The target is a CsbD-like protein from Rhodobacterales.

Target sequence: MNWDQVEGNWKRFTGSIREQWGDLTDNDVQEVKGNREQLEGKIQAKYGKTKEEASHEVDKWLANQNDDQHTDSNDPHTRSA

Starting antibody Fv, with heavy and light chains each numbered sequentially: VH: EVQLVESGGGLVQPGGSLRLSCAASGFRVKFYLIHWVRQAPGKGLEWVGWINAFDGITDYADSVKGRFTISADTSKNTAYLQMNSLRAEDTAVYYCARGNLALQYWGQGTLVTVSS VL: DIQMTQSPSSLSASVGDRVTITCRASQDISNYLAWYQQKPGKAPKLLIYSASSLQSGVPSRFSGSGSGTDFTLTISSLQPEDFATYYCQQFFDDPFTFGQGTKVEIK

Modelled complex:
Amino acid sequence: MNWDQVEGNWKRFTGSIREQWGDLTDNDVQEVKGNREQLEGKIQAKYGKTKEEASHEVDKWLANQNDDQHTDSNDPHTRSA
Amino acid sequence: EVQLVESGGGLVQPGGSLRLSCAASGFRVKFYLIHWVRQAPGKGLEWVGWINAFDGITDYADSVKGRFTISADTSKNTAYLQMNSLRAEDTAVYYCARGNLALQYWGQGTLVTVSS
Amino acid sequence: DIQMTQSPSSLSASVGDRVTITCRASQDISNYLAWYQQKPGKAPKLLIYSASSLQSGVPSRFSGSGSGTDFTLTISSLQPEDFATYYCQQFFDDPFTFGQGTKVEIK
Repeated sequence: MNWDQVEGNWKRFTGSIREQWGDLTDNDVQEVKGNREQLEGKIQAKYGKTKEEASHEVDKWLANQNDDQHTDSNDPHTRSA
Repeated sequence: EVQLVESGGGLVQPGGSLRLSCAASGFRVKFYLIHWVRQAPGKGLEWVGWINAFDGITDYADSVKGRFTISADTSKNTAYLQMNSLRAEDTAVYYCARGNLALQYWGQGTLVTVSS
Repeated sequence: DIQMTQSPSSLSASVGDRVTITCRASQDISNYLAWYQQKPGKAPKLLIYSASSLQSGVPSRFSGSGSGTDFTLTISSLQPEDFATYYCQQFFDDPFTFGQGTKVEIK
């Protein structure tokens, strides 16, 4: 999966973004509007991360969208609803 | 393990109503699109609609707009398909499926028969 | 609505045969195309996503190709468990339409 698919289909991915970055508010996610640089900026601001760290996390998230079993079979359930 | 289990299918008269449930486990329905797809006996697959339970946005095939409503109860980790004004052509196995793009996980389906 | 047309509607083949199924979209859908396998009485199973990406756990004898409007599913050496109906689906835009299906039968 690449960012062009996410950008063109933002309305489908808002839930998955909130799953990954739970400290982003609903308004934060809506303001991204499929713009990768905006998402990275929100991650930097909310999590105190560098641009490089935020970009790496987005790349990792993109990889997981192709295969939900890729990295999280042992993930602690720290994200409750 | 991701699982989807449909329920609520049965025999219903034309003009009647029926609500299907899609109980999810191994993931949170709040975070993924849930689709409904149906298959009439001996026929191909027809997409019915989806819900993004994060914000409640839905979309539907033209054949069901105004008659069917997809909803979710995130506290029960369950999506629903409310079917109203049922017609004989709505007779099908109804599947729920998860996927933000392609449909990775499917339930086993529940049969809805619309007949006098 | 984007129409998806599969060819052929059915075919007969023997174990070991190379099988090719095509899918044509009524407009450019880039690589937003999936292939599913369905056996009688079972739910569909995802084989290929984004036109050519093999889903985890799917045997490597399955492959997908194409972009734009013309897409192909290939089974390099048909196995007994591959006799099924195959569907393409576009996920470029709502409604997410399926092809009519291709039934692969034992010769």

All structures and binding changes here are computed predictions, not measurements.

## Mutant 1: heavy A102S

Heavy A102, in CDR-H3, has no lasting contact with the target. Introduced into the starting design, A102S produces essentially no change in predicted binding. Serine finds no partner either. The antibody shifts, and heavy R98 loses its salt bridge to target D68. The starting design stays.

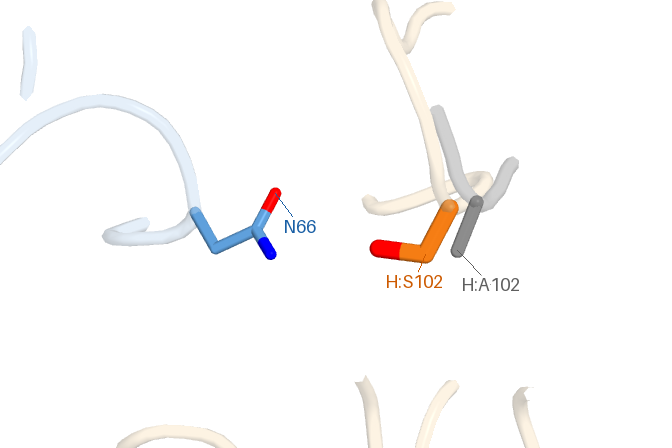
Heavy A102S with target N66, showing the old side chain in gray, the new one in orange and the target in blue. Dashes in these pictures mark polar contacts in a single prediction; the text counts only contacts that most of the models share.

## Mutant 2: heavy Y105K

Heavy Y105, in CDR-H3, grazes target D68. Judged against the starting design, the Y105K mutant's predicted hold is neither firmer nor looser. Lysine rests against D68, but heavy R98 loses its salt bridge there, so the changes may cancel. Tyrosine stays.

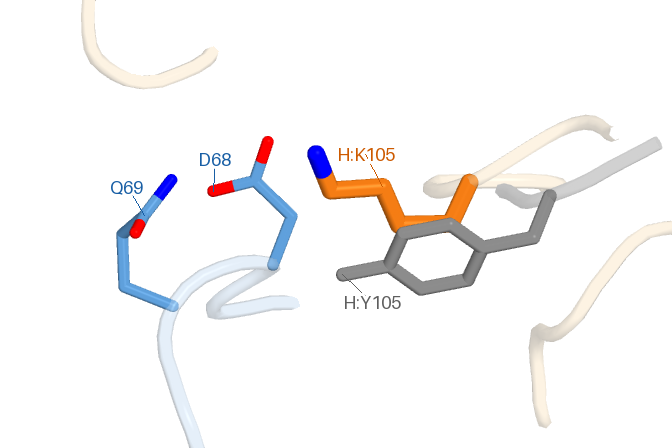
Heavy Y105K with target D68 and Q69.

## Mutant 3: heavy R28K

Heavy R28, in CDR-H1, makes no consistent target contact. Predicted binding after R28K is about the same. Lysine keeps the positive charge and is just as unengaged, so the mutation is dropped.

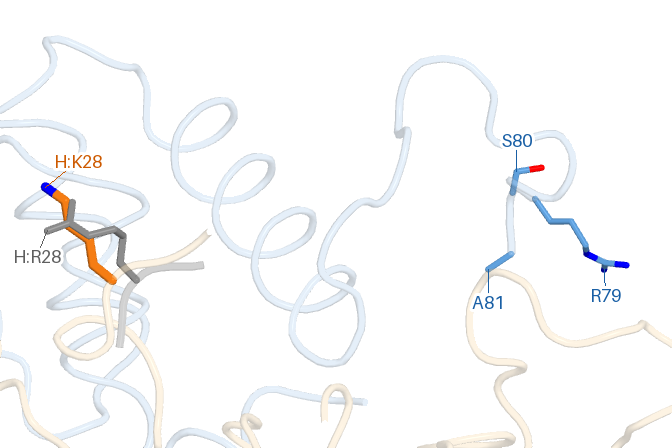
Heavy R28K with target R79, S80 and A81.

## Mutant 4: heavy F31L and L101F

Heavy F31, in CDR-H1, lies against target G15 and E19 and forms a backbone hydrogen bond with S16. Heavy L101, in CDR-H3, touches target M1 and F13. Together, F31L and L101F produce a loss in predicted binding and are discarded. The mutant has no reliable placement on the target, so contacts cannot say which mutation is responsible.

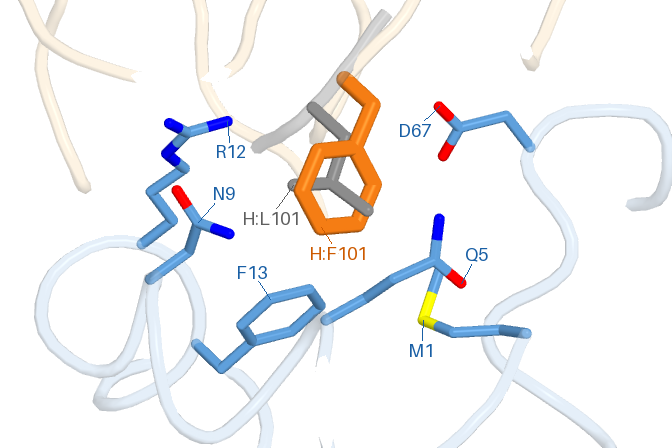
Heavy L101F with target residues including M1, R12 and F13.

## Mutant 5: light N31L

Light N31, in CDR-L1, only brushes target Q5. The N31L mutant's predicted hold is comparable to the starting design's. Its binding geometry is uncertain, leaving no structural explanation, and asparagine stays.

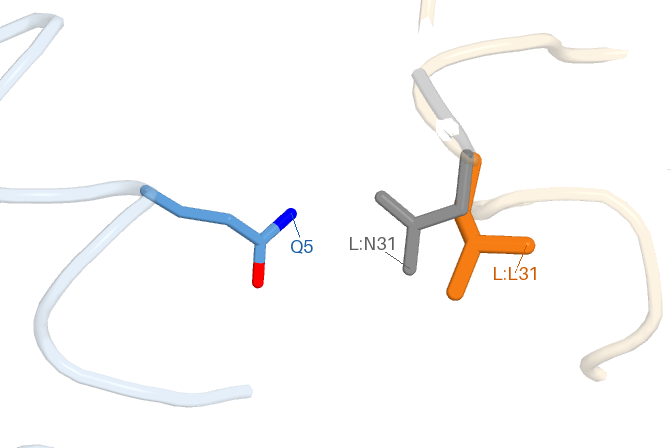
Light N31L with target Q5.

## Mutant 6: heavy L101M and light S56W

Heavy L101 touches target M1 and F13, while light S56, in CDR-L2, has no regular partner. Predicted binding after L101M and S56W is improved, making this the best design so far.

Methionine keeps the contact with F13, and its flexible chain may fit that ring better. Tryptophan reaches target D68 and H70. Elsewhere, the light F92 backbone hydrogen-bonds to target R12 and light D94 forms a salt bridge with target K11, while heavy R98 loses its bridge. This mutant alone cannot separate the two mutations' effects.

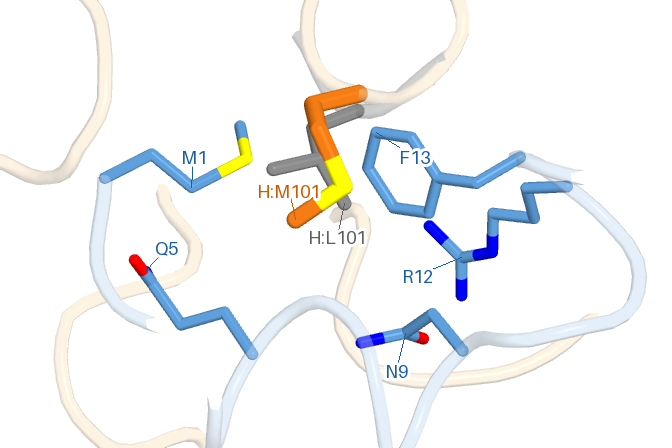
Heavy L101M with target residues including M1, N9, R12 and F13.

## Mutant 7: heavy F31L and N100R

Heavy F31 now covers target G15, R18 and E19. Heavy N100, in CDR-H3, hydrogen-bonds to the backbone of target R12 and touches F13. Introduced into the best design so far, F31L and N100R lower predicted binding, and neither is kept. No dependable complex emerges. F31L is common to this loss and that of mutant 4, which casts suspicion on it, though a long, positive arginine may also sit poorly near R12.

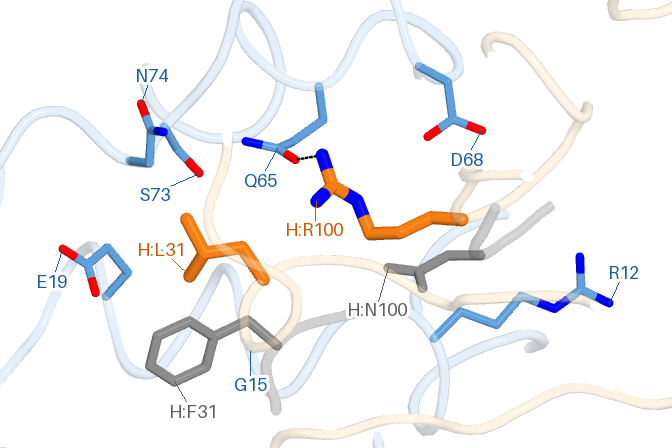
Heavy N100R and F31L with target residues including R12, G15 and E19.

## Mutant 8: heavy D55E

Heavy D55, in CDR-H2, is only just within reach of target T14 and Q30. Judged against the best design so far, the D55E mutant's predicted hold is firmer, and it is carried forward. Glutamate lies against T14 and hydrogen-bonds to it. The charge is unchanged, so the gain probably comes from the reach of one extra methylene.

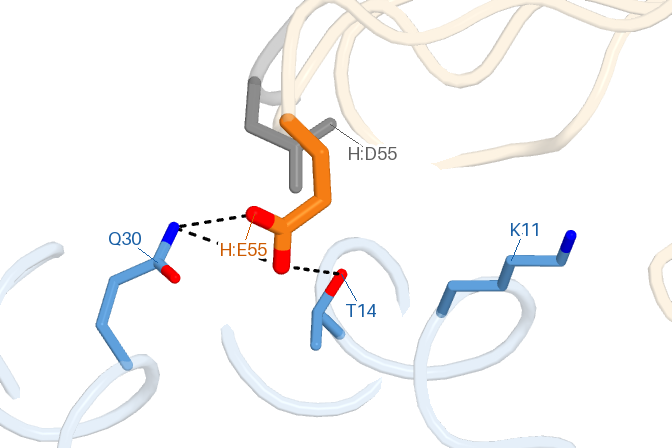
Heavy D55E with target K11, T14 and Q30.

## Mutant 9: heavy Y32H

Heavy Y32, in CDR-H1, leans on target E19 and hydrogen-bonds to it. Predicted binding after Y32H is improved, and histidine is adopted. It preserves both interactions with a smaller ring, which may suit the space beside this acidic residue. Light D94 also gains a salt bridge to target R12, while heavy N100 loses its hydrogen bond there, so the cause may not be local.

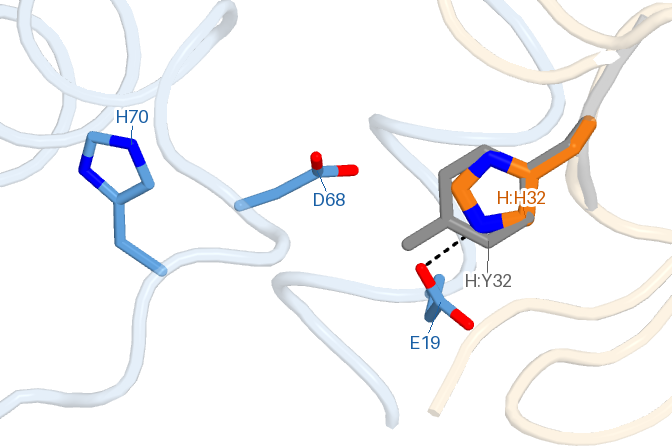
Heavy Y32H with target E19, D68 and H70.

## Mutant 10: heavy Y105F

Heavy Y105 now rests against target Q69. Introduced into the best design so far, Y105F produces no net change in predicted binding. Without the hydroxyl, the ring loses regular contact with the target, suggesting that this contact is worth little. Tyrosine stays.

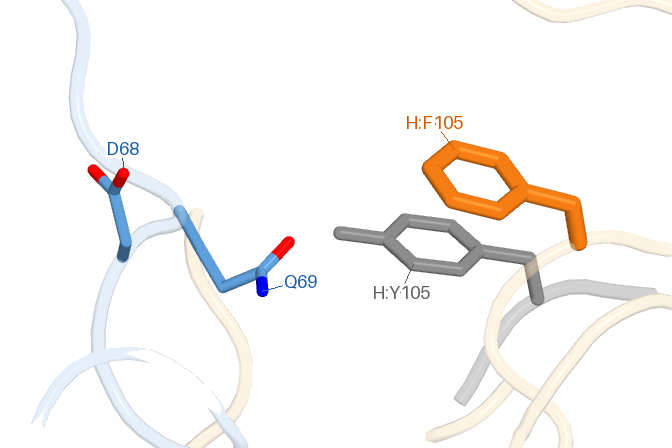
Heavy Y105F with target D68 and Q69.

## Mutant 11: heavy Y105N

Y105N replaces the same tyrosine beside target Q69 with a small amide. The mutant's predicted hold is neither firmer nor looser, and it is set aside. Asparagine just skims target D68, and light N31 gains a hydrogen bond to target Q5. Charged, aromatic and polar replacements all fare alike, so heavy position 105 appears permissive.

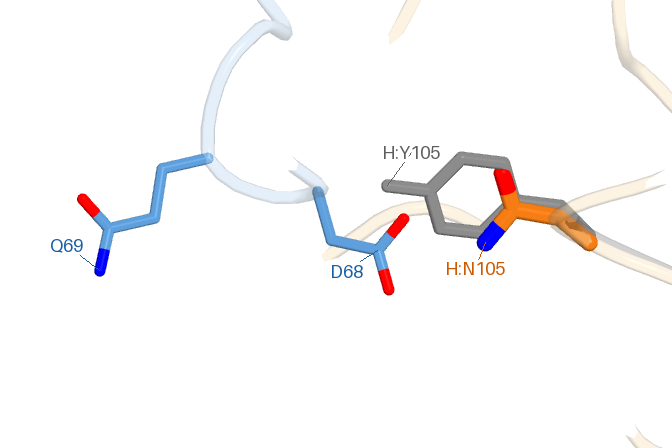
Heavy Y105N with target D68 and Q69.

## Mutant 12: light W56S

Light W56 lies against target H70, and W56S restores the original serine. Predicted binding after this reversion is essentially unchanged, although the contact disappears. Tryptophan remains in the design but seems dispensable here, which points indirectly to heavy L101M as the useful mutation in mutant 6.

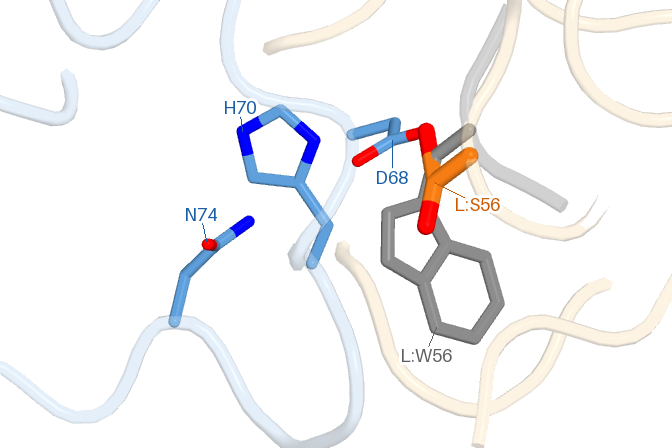
Light W56S with target D68, H70 and N74.

## Mutant 13: heavy F31Y

Heavy F31 spans target G15, R18 and E19, with its backbone bonded to S16. Introduced into the best design so far, F31Y leaves predicted binding about level. Tyrosine reproduces all these contacts, suggesting that the ring does the work and the hydroxyl adds little. Phenylalanine stays.

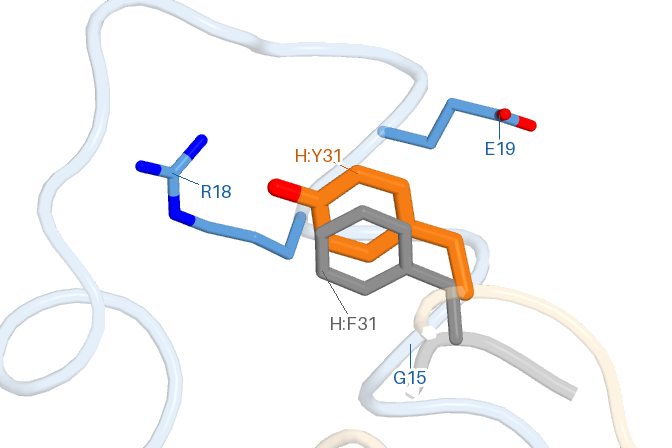
Heavy F31Y with target G15, R18 and E19.

## Mutant 14: heavy F31N and light Y49V

F31N removes that ring over target G15, while Y49V shortens a light framework residue that touches target N66. Judged against the best design so far, the mutant's predicted hold is looser, and both mutations are discarded.

The antibody shifts. Asparagine keeps the S16 bond and the E19 contact but lets go of G15 and R18, and valine hardly reaches N66. Either lost ring could be responsible, although every mutant without an aromatic at heavy position 31 has fared worse.

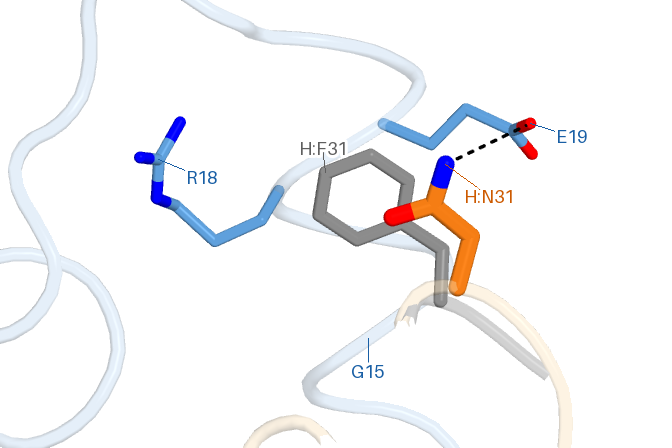
Heavy F31N with target G15, R18 and E19.

## Mutant 15: heavy L33I

Heavy L33, in CDR-H1, sits against target R12. Predicted binding after L33I is improved, giving a new best design so far.

Isoleucine touches the same arginine, but the surrounding contacts change. Heavy W50 meets target R12, heavy E55 meets target K11, and heavy N100 regains its hydrogen bond to the R12 backbone. The heavy N52 bond to target T14 and the light D94 bridge to R12 are lost. Branching closer to the backbone may let the loops settle more snugly around the arginine.

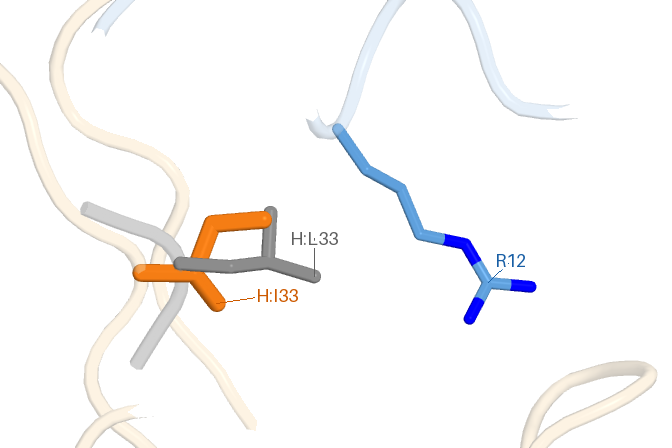
Heavy L33I with target R12.

## Mutant 16: heavy R28Y and F54T

Heavy R28 has only glancing contact with target E19, whereas heavy F54, in CDR-H2, covers target T14, G15, R18 and D26. Together, R28Y and F54T produce a large loss in predicted binding and are dropped.

Tyrosine remains as marginal as arginine was, but threonine retains only G15. Heavy E55 also loses target K11, and heavy R98 loses a bridge to target D68 that had re-formed. Removing the broad F54 ring is the likelier cause, although neither mutation is tested alone.

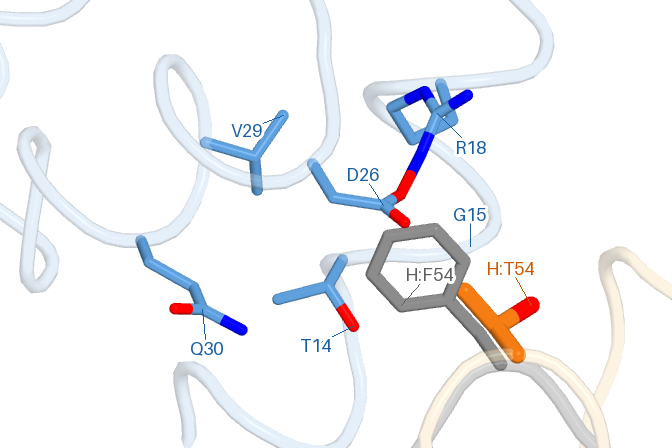
Heavy F54T with target residues including T14, G15, R18 and D26.

## Mutant 17: heavy I34V and light F91Y

Heavy I34, in CDR-H1, has no stable target contact, and light F91, in CDR-L3, hydrogen-bonds to target R12 through its backbone. With I34V and F91Y, the predicted hold is firmer than that of the best design so far, and both are kept. Valine stays off the target and tyrosine makes the same backbone bond, so the contacts neither explain the gain nor assign it to one mutation.

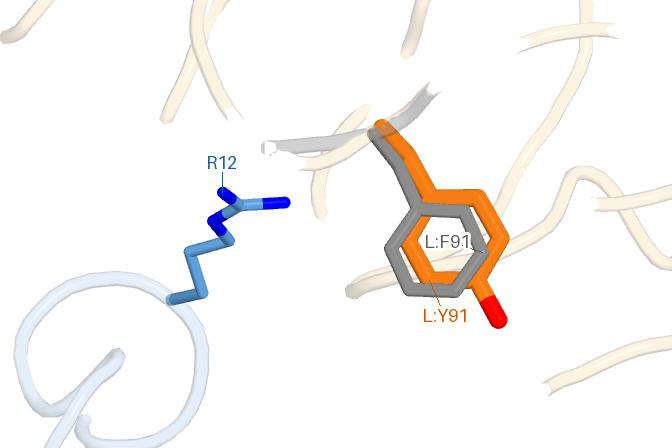
Light F91Y with target R12.

## What this target wants

Mutant 17 is the best design overall, with a confidently modelled interface and far better predicted binding than the start. It carries heavy Y32H, L33I, I34V, D55E and L101M, and light S56W and F91Y.

Final sequence: VH: EVQLVESGGGLVQPGGSLRLSCAASGFRVKFHIVHWVRQAPGKGLEWVGWINAFEGITDYADSVKGRFTISADTSKNTAYLQMNSLRAEDTAVYYCARGNMALQYWGQGTLVTVSS VL: DIQMTQSPSSLSASVGDRVTITCRASQDISNYLAWYQQKPGKAPKLLIYSASSLQWGVPSRFSGSGSGTDFTLTISSLQPEDFATYYCQQYFDDPFTFGQGTKVEIK

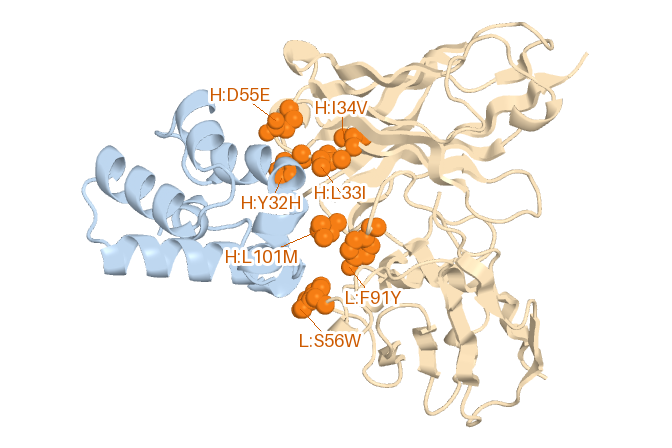
The final complex, with the target in pale blue, the antibody in pale orange and side chains that differ from the start as orange spheres.

The predictions favor a close fit along the target's helical stretch from K11 to E19. Target R12 is the hub, enclosed by heavy I33, N100 and M101 and light F96, and hydrogen-bonded by the backbones of light Y91 and F92. Here they favor isoleucine at heavy 33 and probably methionine at heavy 101, beside target F13.

Target G15 has no side chain, leaving helix surface that flat rings can cover, and the predictions favor aromatics at heavy 31 and 54. On either side they favor polar groups of the right length: histidine at heavy 32 for target E19, and glutamate at heavy 55 for target T14, K11 and Q30.

Contacts with target D68 to H70, from heavy 105 and light 56, appear to matter little. The main thing to avoid is a smaller, nonaromatic side chain at heavy 31 or 54, though that evidence comes from paired mutations. The predicted gains mostly accompany modest changes in shape or reach at positions already facing the helix.